Editing a minibinder against a YceI-like protein

The target is a lipid/polyisoprenoid-binding YceI-like domain-containing protein from Bdellovibrionales, possibly just one domain of it.

Target sequence: MKFSIVLLLLSSFAFAEPGVNADFLVTGGKKFTASTKNVKGKVVLQNGEYVAQGIVVNLKELSSGMGLRDDHMRNKYLDVAKYPEAVLVIGKGKGGTGTGKLKYRGVEKEIKGTYKQLNDKEVEAKFDLNLPDYNISGIRYMGIGVKDTVNVRVVVPLEKGPATAAAPPVKK

Starting minibinder, 76 residues: SLSEEEREALLKKAAEYTEQFVAVAREVIEEYGSEKIREAMEEAKRLYVEVKKAYEESDEAFLRAYRALMDVMMSV

Every structure and every effect on binding described here comes from computation, not from experiment.

What does Y17F do to the starting design? Tyr17, in the binder's first helix, rests against the target's Gly67, Leu68 and Asp71, and hydrogen-bonds to Asp71 and the Gly67 backbone. The variant ranks lower. Phenylalanine keeps the packing but loses the hydrogen bonds, which suggests that the tyrosine hydroxyl matters.

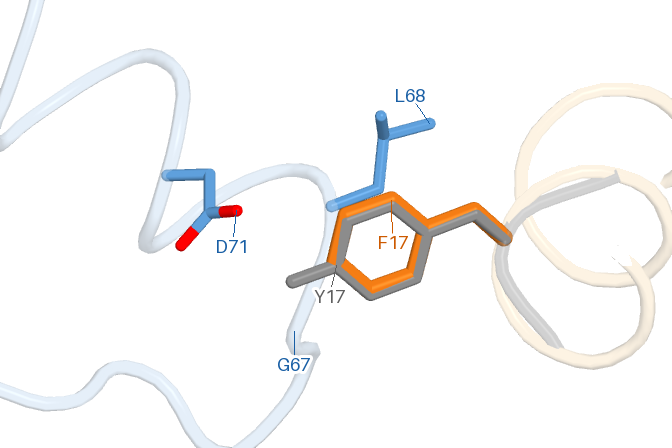
Y17F beside the target's Gly67, Leu68 and Asp71, with the old side chain gray, the new one orange and target residues blue. Throughout, dashed lines are the polar contacts of just the one model drawn; only those that persist from model to model count as bonds in the text.

How does K13H fare, given that Lys13 in the same binder helix forms a salt bridge with the target's Asp71? It comes out far behind in the prediction. No reliable binding pose emerges. Histidine is shorter than lysine and mostly uncharged at neutral pH, so it probably cannot sustain the charge pairing.

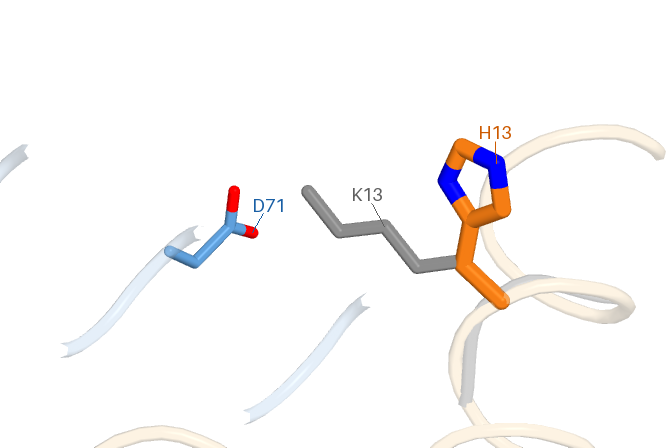
K13H laid onto the earlier design's pose, with the target's Asp71.

Can Y17D stand in for the binder tyrosine that lies against the target's Gly67, Leu68 and Asp71? This edit is predicted to be highly damaging, and the binder can no longer be placed with confidence. Aspartate removes the ring and brings a negative charge toward Asp71, and either could be responsible.

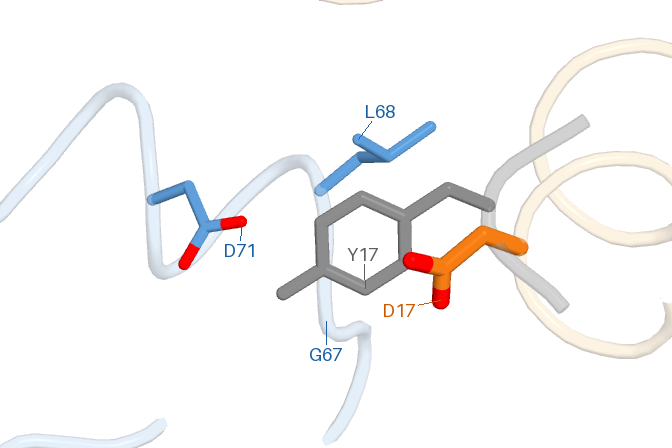
Y17D with the target's Gly67, Leu68 and Asp71.

What follows from E27D, which shortens a first-helix glutamate that makes a salt bridge to the target's Lys30? The edit is predicted to be tolerated, with little change in rank, and is not kept. Aspartate only grazes Lys30, so this bridge seems to contribute little, perhaps because the binder's Glu31 pairs with the same lysine.

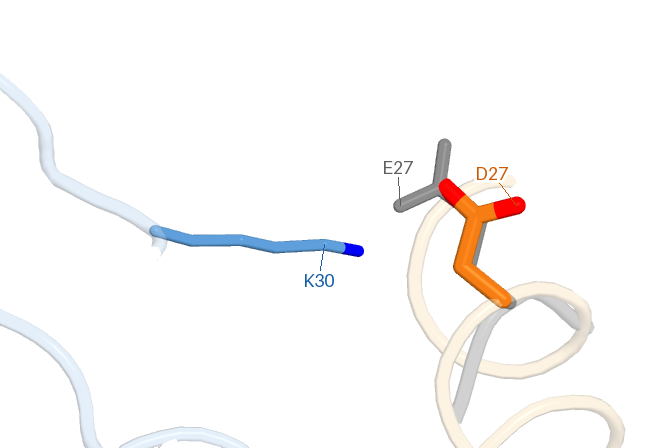
E27D with the target's Lys30.

What about A25K, where the first-helix alanine only brushes the target's Met142? The variant ranks lower, and its pose is uncertain. So faint an original contact explains little, though a long, charged side chain may fit poorly near the methionine or within the binder itself.

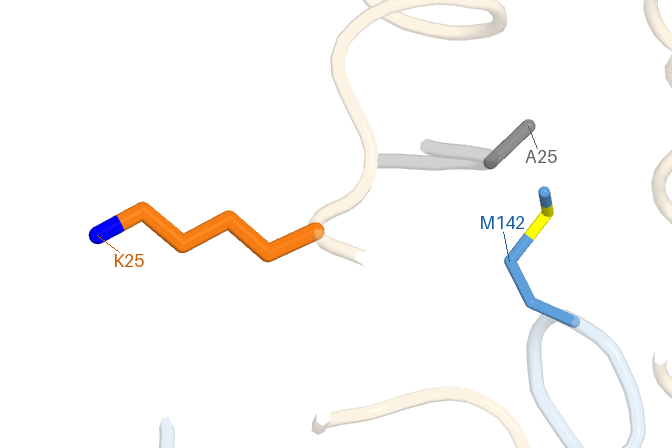
A25K laid onto the earlier design's pose, with the target's Met142.

How does Y17I compare with the tyrosine that packs and hydrogen-bonds at the target's Gly67, Leu68 and Asp71? It ranks much lower, with no dependable pose. Isoleucine is hydrophobic but has neither a flat ring nor a hydroxyl. Taken together, the substitutions at binder position 17 suggest that the site uses both.

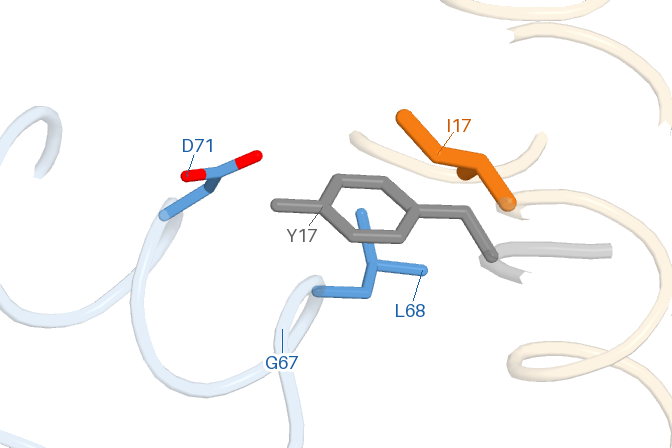
Y17I with the target's Gly67, Leu68 and Asp71.

What happens with Q20E? Gln20, in the binder's first helix, lies against the target's Met66 and Leu68 and hydrogen-bonds to the Leu68 backbone. The edit is predicted to be advantageous and joins the parent sequence, the best design so far, on which further steps build.

Glu20 keeps the packing and hydrogen-bonds to the target's Tyr141 and to the backbone of Gly67, Leu68 and Arg69. Those last residues begin a helix, where exposed backbone NH groups typically welcome a carboxylate, so helix capping is a likely explanation. Elsewhere, the binder's Val24 loses touch with Met66, Met73 takes over Met74's backbone hydrogen bond to the target's His72, and Met74 bonds to the target's Lys76.

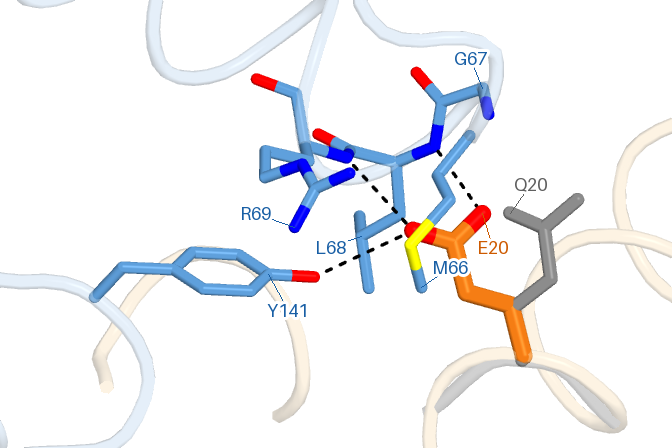
Q20E with the target's Met66, Gly67, Leu68, Arg69 and Tyr141.

With Glu20 in place, what does Y17F do? The binder's Tyr17 still packs on the target's Gly67, Leu68 and Asp71 and hydrogen-bonds to Gly67 and Asp71. The variant falls far behind the new parent sequence in the prediction. Again the ring stays in contact while the hydrogen bonds vanish, and the bond to the target's His72 returns from the binder's Met73 to Met74. Glu20 apparently cannot make up for the missing hydroxyl.

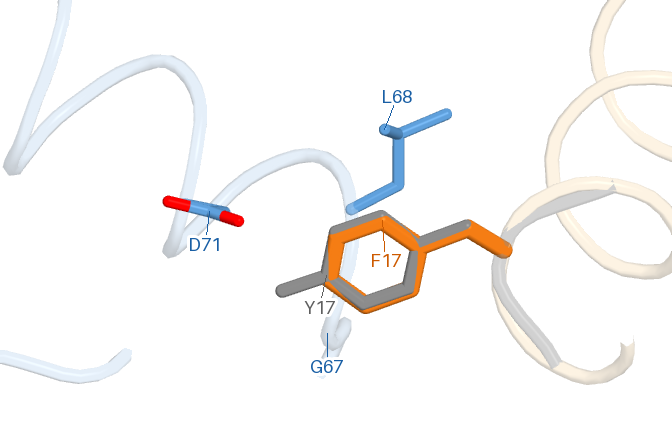
Y17F with the old binder laid onto the new pose, showing the target's Gly67, Leu68 and Asp71.

How does E20M fare, replacing the glutamate that packs on the target's Met66 and Leu68 and bonds to Tyr141 and the Gly67 to Arg69 backbone? It ranks much lower and yields no trustworthy pose. Methionine could offer packing but is a poor hydrogen-bond acceptor, so hydrophobic contact alone appears insufficient here.

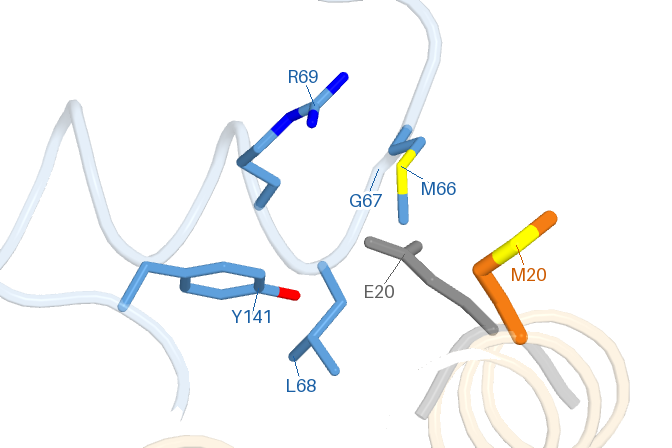
E20M with the target's Met66, Gly67, Leu68, Arg69 and Tyr141.

What is the effect of A25E, at the binder alanine that lightly touches the target's Met142? It is predicted to be severely damaging. Glu25 finds no lasting partner on the target, and the binder's Val76 stops packing on Met142, although a salt bridge between the binder's Glu27 and the target's Lys30 reappears. Since both charges fare poorly at position 25, the likely trouble is bulk or charge of either sign.

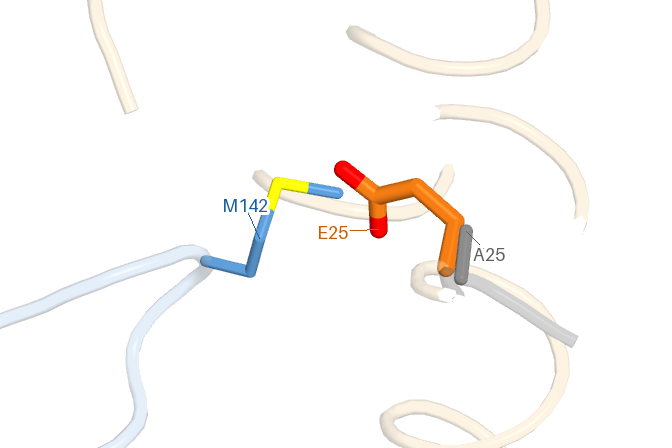
A25E with the target's Met142.

And E20K, which reverses the charge of the binder residue bonded to the target's Tyr141 and the Gly67 to Arg69 backbone? This variant comes out far behind in the prediction, without a well-defined pose. Lysine donates hydrogen bonds where the start of the target helix presumably needs an acceptor, consistent with the results for glutamine, glutamate and methionine.

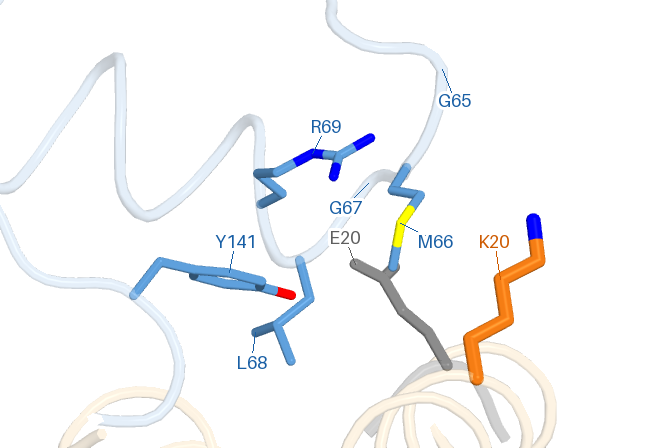
E20K with the target's Gly65, Met66, Gly67, Leu68, Arg69 and Tyr141.

What does Y32M change, where the binder's first-helix tyrosine leans on the target's Ile144? The variant ranks about level with the parent sequence, which stays as it is. Methionine makes only glancing contact with Ile144, suggesting that little depends on this packing.

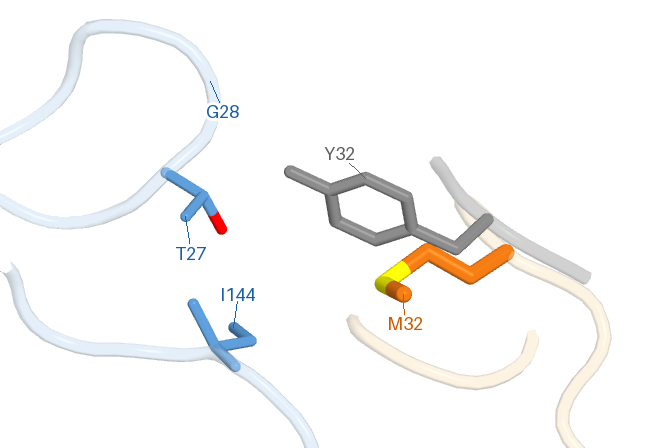
Y32M with the target's Thr27, Gly28 and Ile144.

How does V76W do at the binder's C-terminus? Val76 packs on Met142 in a target loop and forms backbone-to-backbone hydrogen bonds with Met142 and Gly143. The variant ranks higher and becomes the parent sequence.

Trp76 keeps the backbone bond to Met142, loses the one to Gly143, and packs against both residues. Glycine has no side chain, so the broad indole ring can plausibly lie close to the loop and cover more surface than valine. The backbone bond to the target's His72 also moves from the binder's Met73 to Met74.

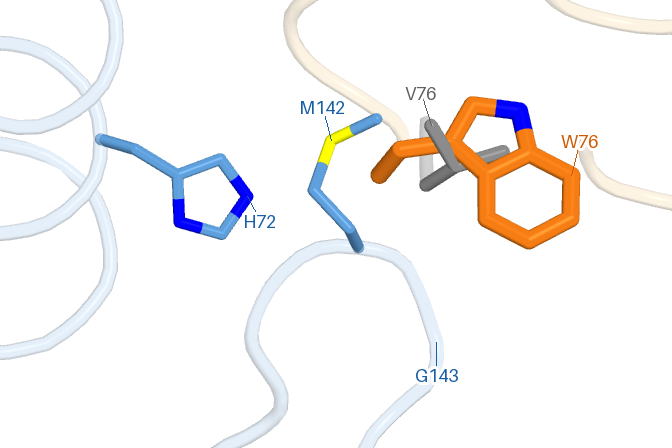
V76W with the target's His72, Met142 and Gly143.

What comes of A68E, at an alanine in the binder's third helix with no persistent target contact? It is predicted to be tolerated, ranking much like the parent sequence, and is not carried forward. Glu68 does not engage the target either, which probably explains the indifference.

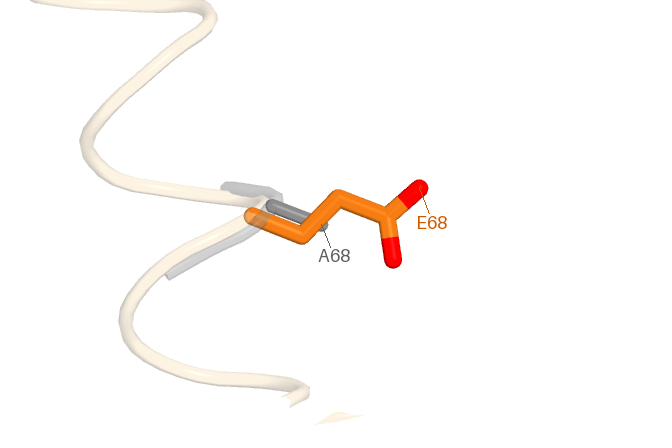
A68E, with no target residue close enough to be drawn.

What does V24T do, given that the first-helix valine packs on the target's Tyr141 and Met142? It comes out ahead in the prediction and is kept. Threonine, similar in shape but bearing a hydroxyl, stays against Met142, loses the Tyr141 contact and gains no hydrogen bond to the target. The contacts do not explain the improvement.

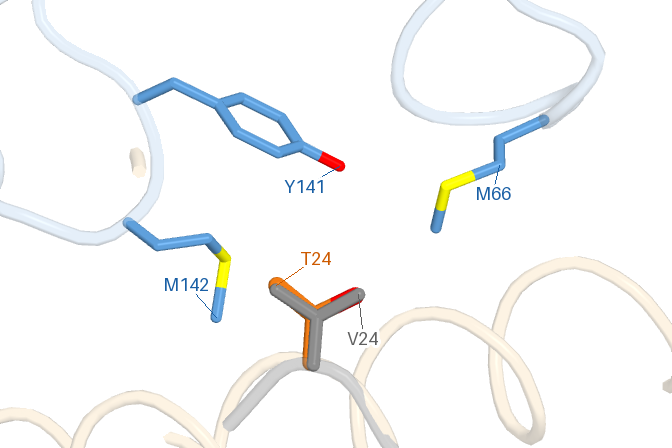
V24T with the target's Met66, Tyr141 and Met142.

The best design overall carries Q20E/V24T/V76W. It ranks far higher than the starting design, and its interface is predicted with confidence.

Final sequence: SLSEEEREALLKKAAEYTEEFVATAREVIEEYGSEKIREAMEEAKRLYVEVKKAYEESDEAFLRAYRALMDVMMSW

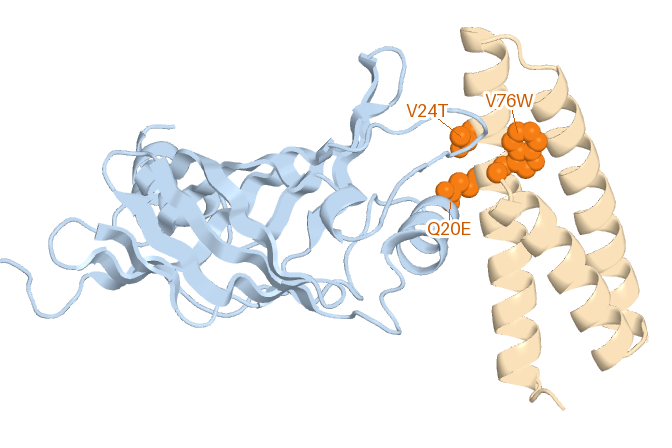
The final complex, with the target pale blue, the binder pale orange and the side chains that differ from the start as orange spheres.

The predictions favor a binder that meets the target's Gly67 to Asp71 helix with precise polar chemistry: lysine at position 13 to pair with Asp71, tyrosine at 17 for both ring packing and hydrogen bonds, and glutamate at 20 to accept bonds from the exposed backbone. At the target's Met142 and Gly143 loop, they favor a broad aromatic side chain at binder position 76 and, for unclear reasons, threonine over valine at 24. The binder's Phe21, Val28, Ile37, Met73 and Met74 add hydrophobic packing in the model, but no step tests them.

Binder positions 27, 32 and 68 each tolerate the edit tried. The predictions argue against histidine at 13, giving up the hydroxyl or ring at 17, a hydrophobic or positive side chain at 20, and a long, charged replacement for the small alanine at 25.